The target was an ABM domain-containing protein from Paenibacillus, possibly a single domain of it. Its binding site spanned helices and adjoining loops, combining aromatic side chains with exposed acidic ones.

Target sequence: MYICFVEYKIEDRYLNAYRDFMKEAKGQYSNMNIYEGTDQHGLFVELWQSESGEGAQQIKEERCSEHSSFAAVGEWISGGASKLHAWVFKPF

The binder was an antibody Fv, starting from: VH: EVKLEESGGGLVQPGGSMKLSCVASGINFNLFKMSWVRQSPEKGLEWVAEIGNAYLPTATHYAASVKGRFTISRDDSKSSVYLQMNNLRPEDTGIYYCTTFEPLVNAFTYWGQGTSLTVSS VL: DIVLTQSPASLAVSLGQRATISCRASESVLSKDINYLNWFQQRPGQPPKLLIYAASRLASGVPARFSGSGSGTDFSLNIHPMEEDDTAMYFCQQSNKYPFTFGGGTKLEIK

A model of the two together, with the target as the first chain:
Amino acid sequence: MYICFVEYKIEDRYLNAYRDFMKEAKGQYSNMNIYEGTDQHGLFVELWQSESGEGAQQIKEERCSEHSSFAAVGEWISGGASKLHAWVFKPF
Amino acid sequence: EVKLEESGGGLVQPGGSMKLSCVASGINFNLFKMSWVRQSPEKGLEWVAEIGNAYLPTATHYAASVKGRFTISRDDSKSSVYLQMNNLRPEDTGIYYCTTFEPLVNAFTYWGQGTSLTVSS
Amino acid sequence: DIVLTQSPASLAVSLGQRATISCRASESVLSKDINYLNWFQQRPGQPPKLLIYAASRLASGVPARFSGSGSGTDFSLNIHPMEEDDTAMYFCQQSNKYPFTFGGGTKLEIK
């Protein structure tokens, strides 16, 4: 199972909006899970699963697109949308 | 099953007003940007307006031909999007489709059946 | 505005053969490695249906006989093999810049 990993820090003033958005996004996409950092306040990780490297790369491109409906998350990122980081990982 | 149902079209005189409605079901409506696209024999398919999802509610965009005359709005509690059309012109005649993206696709994936508007003197 | 020019305006193709429809954009629809160029099918009396997004990616539930190619300003939709149910209008559409725009359409018929 390949993974697209997406990471960012959300400003405190937007945490409620972020949680509401991601609760609905989890309902829409069963292959995505959200994790909240225990060591760093406001840090979040999205883990997207795909059966192929091509599929995981496609998720990365579409998720990180400025035209994406997920661009709303970028409005909430501490330091701005450029602080969003994403990578594809293959199975070991 | 995703379903978009438009209503409110009809016959109206130039200079008149009309309000279109679209009710969505089978999607997490708050996540979806909503759009109106119209179609006529003369101009083909023409994007009209877009409103951002519930988390970007001020993100509205309009085609130049309708800006200042048309207003897109949404009511998330009713899973509905609206198009208020004022000062209508004969060139606004056509079939009006309610449409959305699927968030990761970034393309108009779901379409209603359309509602017909005729602006005739 | 980005003008999309489709060719040909009309095309007749025998069952089982290849249909190719071209779309040219007046300026690039490529942004950060994504071509924001989509293809739609519209059968008589129906709304448009998404076939291809991001130039070459097949929409869910669309048969593999549909394919898209191209980058930047020049794009093609390919249908092979042609089937009876493919009789329709086909439109390219860009979502790189507002206003979003459609091509003028290509009428595809059997034979």

All structures here were computed, and each mutation's effect was inferred from those predictions, with nothing measured. H: and L: mark the binder's heavy and light chains, and unprefixed residues belong to the target. Numbering runs sequentially along each chain rather than following an antibody scheme.

In the starting model, CDR-H1 and CDR-H2 lay against the helix carrying Phe21 and Glu24, while CDR-H3 reached Tyr29, Trp48 and Phe70. The light chain faced the acidic pair Glu61 and Glu62 and the loop holding Ser65 and His67. Each variant was built on, and compared with, the best design up to that point, called the baseline.

The first variant was H:N106D. Put simply, it was predicted to stick to the target about as tightly as before. In CDR-H3, H:Asn106 had formed a hydrogen bond to the backbone of Ser68, and the aspartate bonded to Ser65 instead. The two side chains are similar in size, and one polar contact apparently made up for the other. The starting design remained the baseline.

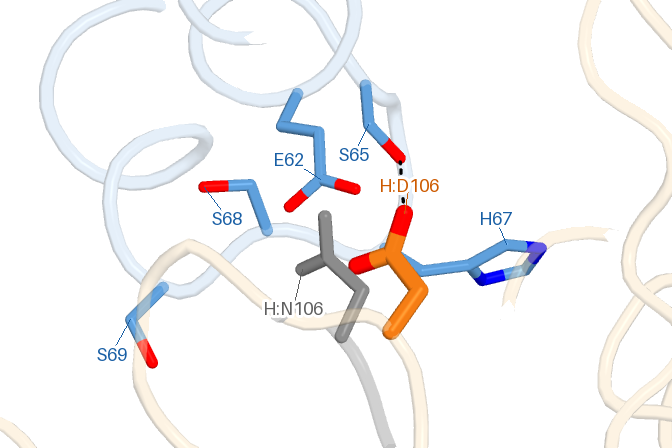
H:N106D is shown near Glu62, Ser65, His67 and Ser68, with the old side chain gray, the new one orange and target residues blue. The close-ups each come from a single predicted structure, whose polar contacts are dashed; a bond that most other predictions lack is treated as absent in the text.

With L:R57N, the modelled grip on the target became far worse, and the mutation was dropped. L:Arg57 in CDR-L2 had rested against Gln58 and formed salt bridges with Glu61 and Glu62. Asparagine is shorter and uncharged, so it probably could not replace that attraction to the acidic helix. The variant could not be placed reliably, leaving its own contacts unknown.

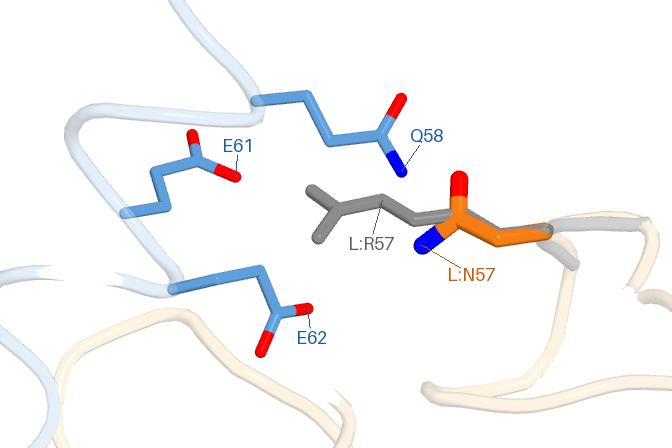
L:R57N is overlaid on the earlier design's pose beside Gln58, Glu61 and Glu62.

As far as predicted binding went, H:N106S was beneficial. In place of the asparagine's bond to Ser68, the serine hydrogen-bonded to Glu62 and Ser65, and its backbone also bonded to Glu62. Elsewhere, H:Leu56 gained contact with Glu75, and L:Phe100 with His67. Because aspartate had also reached Ser65 without helping, a likelier explanation was that the smaller serine let CDR-H3 settle against Glu62. This variant became the baseline.

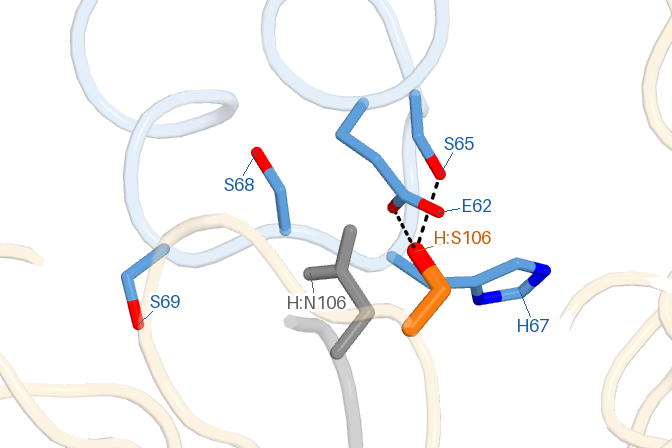
H:N106S is shown with Glu62, Ser65, His67, Ser68 and Ser69.

After H:L104Y, predicted affinity stood far below the baseline. H:Leu104 in CDR-H3 had nestled among Tyr29, Trp48, Glu62, Arg63 and Phe70, with its backbone hydrogen-bonded to Tyr29. The tyrosine variant yielded no trustworthy arrangement of the complex. A rigid ring tipped with a hydroxyl was plausibly too large and too polar for a space that leucine already filled, and leucine stayed.

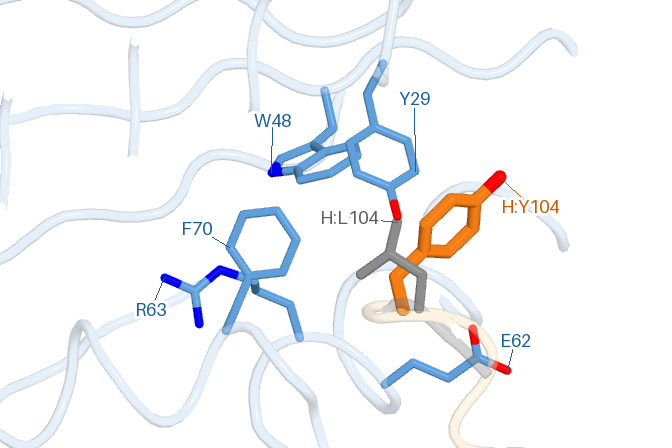
H:L104Y is shown among Tyr29, Trp48, Glu62, Arg63 and Phe70.

The computed verdict on H:Y55K was that binding worsened greatly. In CDR-H2, H:Tyr55 had lain against Asp20, Phe21, Glu24 and Trp76 while hydrogen-bonding to Glu24. Lysine could in principle pair with the nearby acids, but its flexible chain offers no flat face to aromatic neighbours. Losing the ring was the likely cost, although the variant's position was too uncertain to confirm this. Tyrosine was kept.

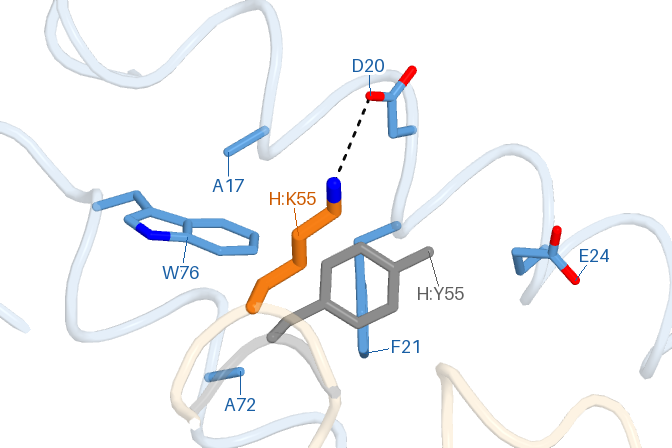
H:Y55K is shown beside Asp20, Phe21, Glu24 and Trp76.

As I read the prediction, L:I34R was a gain for binding. L:Ile34 in CDR-L1 had simply leaned on Glu61, whereas the arginine formed a salt bridge with Glu62. A long, positively charged side chain presumably suited this acidic surface better than a hydrocarbon did, echoing the result at L:Arg57. The mutation joined H:N106S in the baseline.

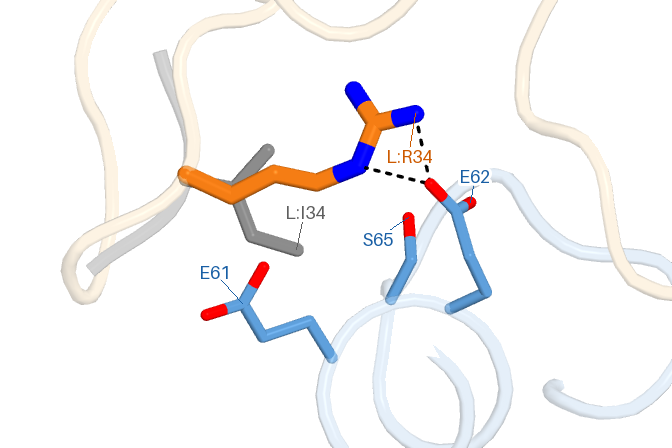
L:I34R is shown with Glu61, Glu62 and Ser65.

In plain terms, H:P103K was expected to make the binder stick far less tightly. H:Pro103 in CDR-H3 had sat against Tyr29, Ser69 and Phe70, and no dependable placement emerged for the lysine variant. Proline is compact and restricts the backbone, so the mutation may have both loosened the loop and pushed a charge against aromatic rings. The baseline was unchanged.

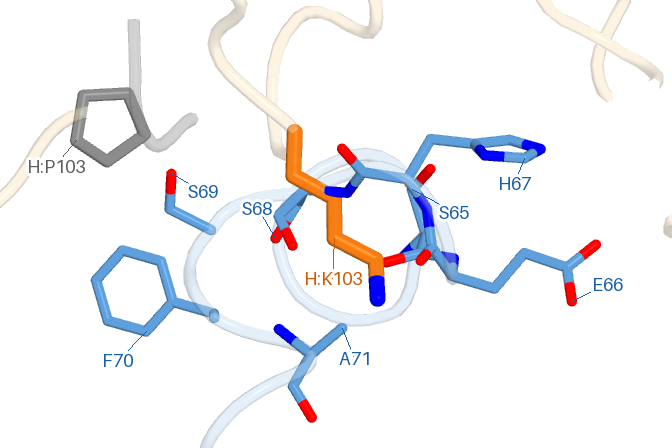
H:P103K is overlaid on the earlier design's pose beside target residues Ser65 through Ala71.

With H:P103M, the binder was predicted to grip the target far worse. Methionine kept the proline's partners and also reached Trp48 and Ser68. However, neighbouring H:Leu104 lost contact with Trp48 and Arg63, and H:Leu56 shifted from Glu75 to Ala71. A residue can thus gain contacts at its neighbour's expense. Since both a charged and a nonpolar replacement fared badly, proline's small, rigid shape was probably what mattered, and it was retained.

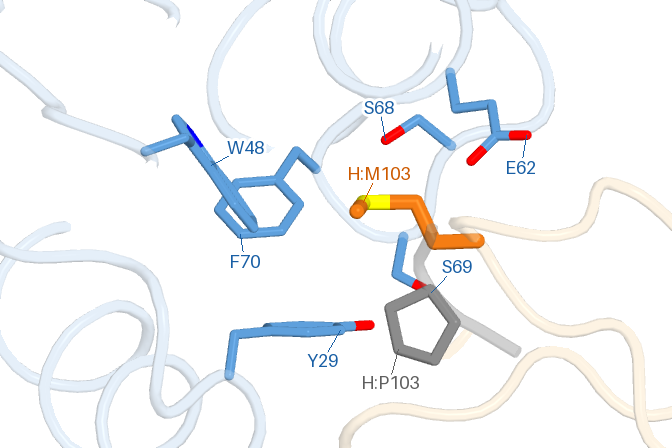
H:P103M is shown with Tyr29, Trp48, Ser68, Ser69 and Phe70.

For modelled binding to the target, H:N53H was beneficial. This CDR-H2 position kept its hydrogen bond to the backbone of Ser69, and the histidine added packing against Phe21 and Ser69. H:Asn28 also gained packing and a hydrogen bond with Glu24, while H:Tyr55 lost a bond to the backbone of Asp20. Histidine seemed to preserve asparagine's polar role while offering a ring to an aromatic neighbour. It was carried forward.

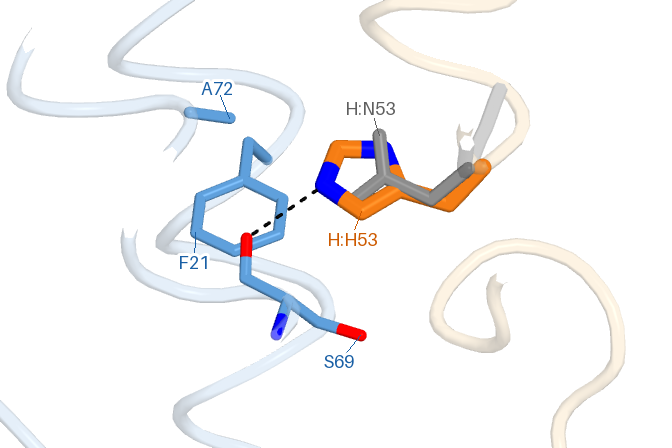
H:N53H is shown beside Phe21, Ser69 and Ala72.

After the paired mutations H:V105G/L:S95N, predicted affinity stood above the baseline, and both were adopted. H:Val105 in CDR-H3 had only grazed Glu62, and the glycine lightly brushed His67, Ser68 and Ser69 as well. In CDR-L3, L:Asn95 bonded to His67 through its backbone, just as the serine had. H:Ser106 came to rest on His67 and gave up its bonds to Glu62, while H:Pro103 lost its packing against Ser69. Glycine may have allowed the loop to resettle, but the contacts did not clearly explain the gain, and neither mutation could be credited alone.

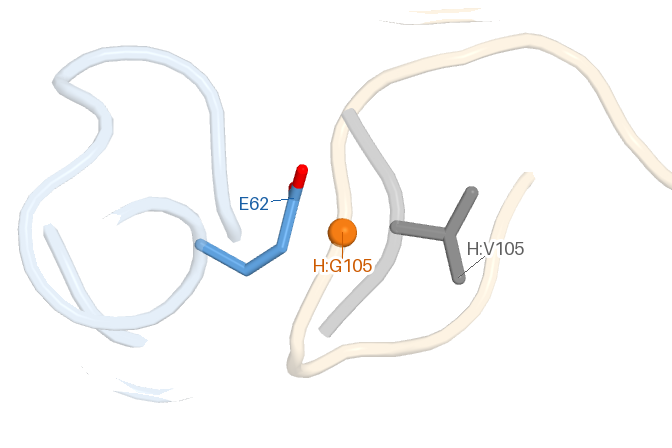
H:V105G is shown next to Glu62.

For H:H53T/H:S106R, the predicted verdict was much weaker binding. The threonine still touched Ser69 but lacked the histidine's hydrogen bond and its contact with Phe21. The arginine stayed against His67 and bonded to Ser65. Hydrogen bonds appeared from H:Tyr55 to the Asp20 backbone and from H:Glu102 to Gln28, while those from H:Asn28 to Glu24 and from L:Asn95 to His67 disappeared. The missing ring, the added bulk in CDR-H3, or both could have been responsible. Neither mutation was kept.

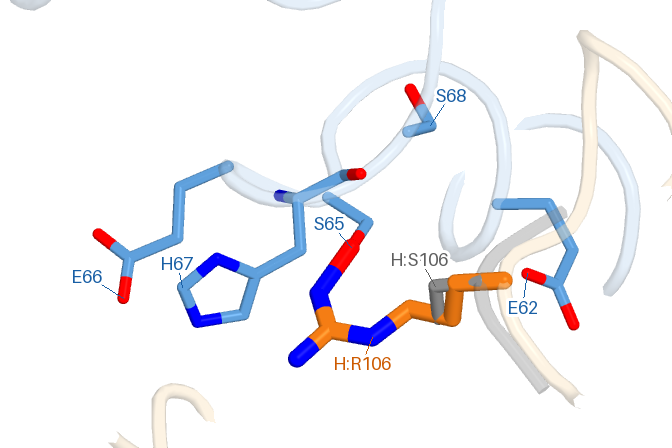
H:S106R is shown with Glu62, Ser65, Glu66, His67 and Ser68.

The way I saw it, H:L104Q was a loss for predicted binding. Glutamine preserved the backbone bond to Tyr29 and most of the leucine's packing, but no longer touched Arg63, and H:Ser106 left His67. New contacts joined H:Pro103 to the Phe70 backbone, L:Arg34 to Ser65 and L:Tyr36 to the Glu66 backbone, without making up the difference. Burying an amide among aromatic rings was probably costly. Together with the tyrosine result, this pointed to a need for a medium-sized nonpolar side chain, and leucine remained.

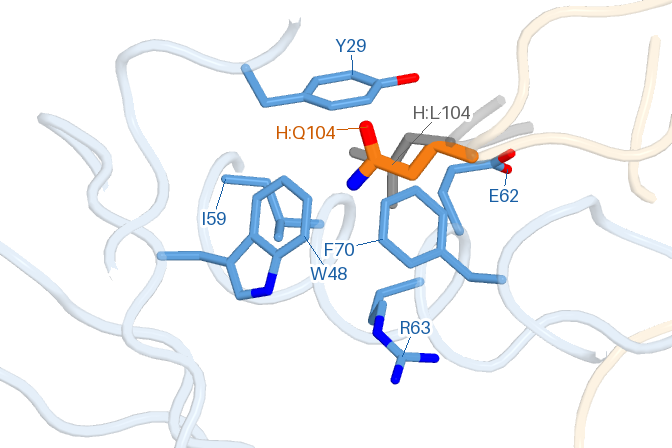
H:L104Q is shown among Tyr29, Trp48, Ile59, Glu62, Arg63 and Phe70.

Put simply, L:Y36L made the binder stick less tightly in the model. L:Tyr36 in CDR-L1 had hydrogen-bonded to Ser65 and pressed against both Ser65 and His67, whereas the leucine made no consistent contact with the target. H:Ser106 also traded His67 for a bond to Glu62. Leucine apparently lacked the reach and the hydroxyl to engage this polar loop, and the variant was set aside.

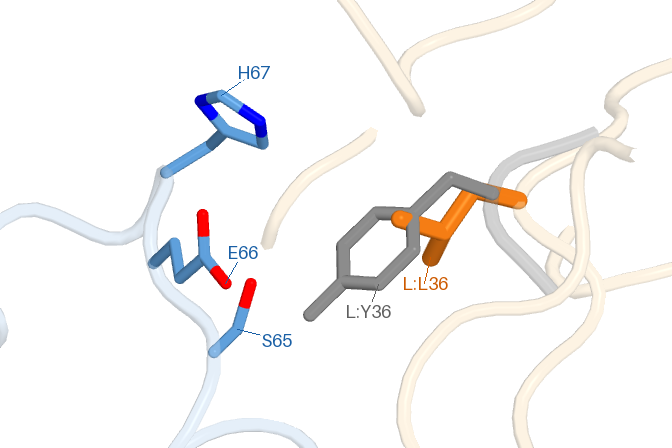
L:Y36L is shown beside Ser65, Glu66 and His67.

With H:G105N, the computed grip was worse. The asparagine itself only skimmed Glu62, and the larger changes lay elsewhere. L:Arg34 lost its salt bridge to Glu62, H:Pro103 its packing against Tyr29, and H:Asn28 its bond to Glu24. In exchange, H:Glu102 engaged Tyr29 and H:Tyr55 bonded to the Asp20 backbone. A side chain here may have altered how the loop sat while contributing little itself. Glycine stayed in the baseline.

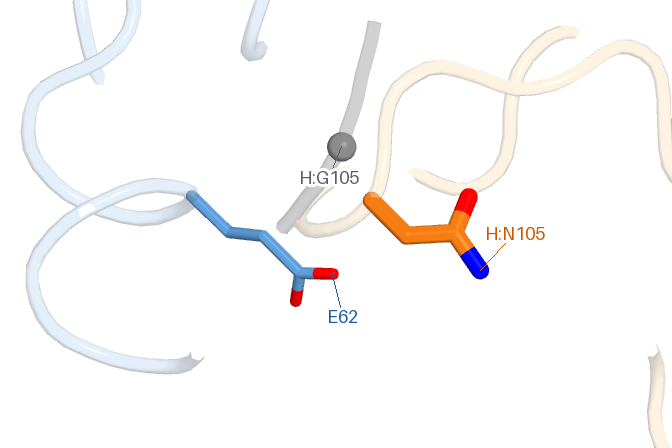
H:G105N is shown next to Glu62.

As far as expected binding went, L:Y98N was about neutral. L:Tyr98 in CDR-L3 had rested on His67, and the asparagine found no lasting partner on the target. That contact seemed dispensable, perhaps because other binder residues also surrounded His67. With no clear gain, the mutation was not adopted.

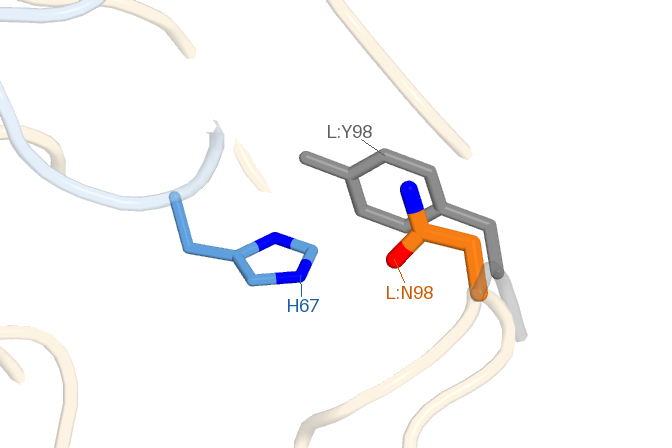
L:Y98N is shown next to His67.

The best design overall therefore carried H:N53H/H:V105G/H:N106S/L:I34R/L:S95N. It was predicted to bind far better than the starting design, and its interface was modelled with confidence.

Final sequence: VH: EVKLEESGGGLVQPGGSMKLSCVASGINFNLFKMSWVRQSPEKGLEWVAEIGHAYLPTATHYAASVKGRFTISRDDSKSSVYLQMNNLRPEDTGIYYCTTFEPLGSAFTYWGQGTSLTVSS VL: DIVLTQSPASLAVSLGQRATISCRASESVLSKDRNYLNWFQQRPGQPPKLLIYAASRLASGVPARFSGSGSGTDFSLNIHPMEEDDTAMYFCQQNNKYPFTFGGGTKLEIK

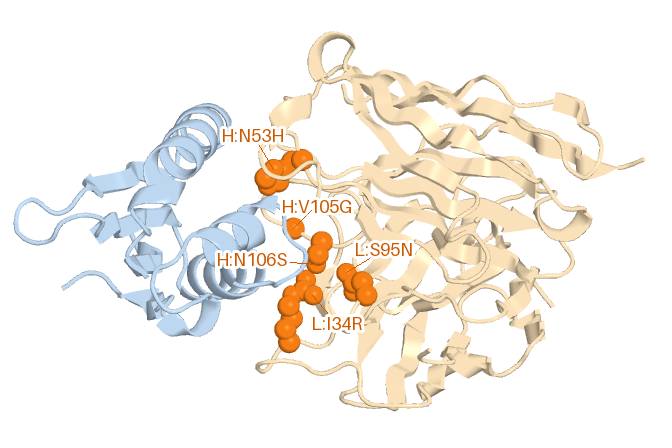
The whole final complex is shown with the target pale blue, the binder pale orange and the side chains that differ from the start as orange spheres.

At the centre of this site, the predictions favored a compact CDR-H3, with rigid H:Pro103 against Tyr29 and nonpolar H:Leu104 among Tyr29, Trp48 and Phe70. The small residues H:Gly105 and H:Ser106 followed, although glycine's advantage over valine was seen only alongside L:Asn95. Near Phe21, they favored rings that could also hydrogen-bond, namely H:His53 and H:Tyr55. H:Asn28, H:Asn30 and H:Leu31 covered the helix around Glu24 but were never varied.

On the light chain, the predictions favored long, positive side chains, L:Arg34 and L:Arg57, facing Glu62 and Glu61. They also favored L:Tyr36 against Ser65 and His67, whereas L:Tyr98 tolerated replacement. They argued against putting long side chains at H:Pro103, bulky or polar ones at H:Leu104, or asparagine at H:Gly105, and against removing the charge of L:Arg57 or the rings of H:Tyr55 and L:Tyr36.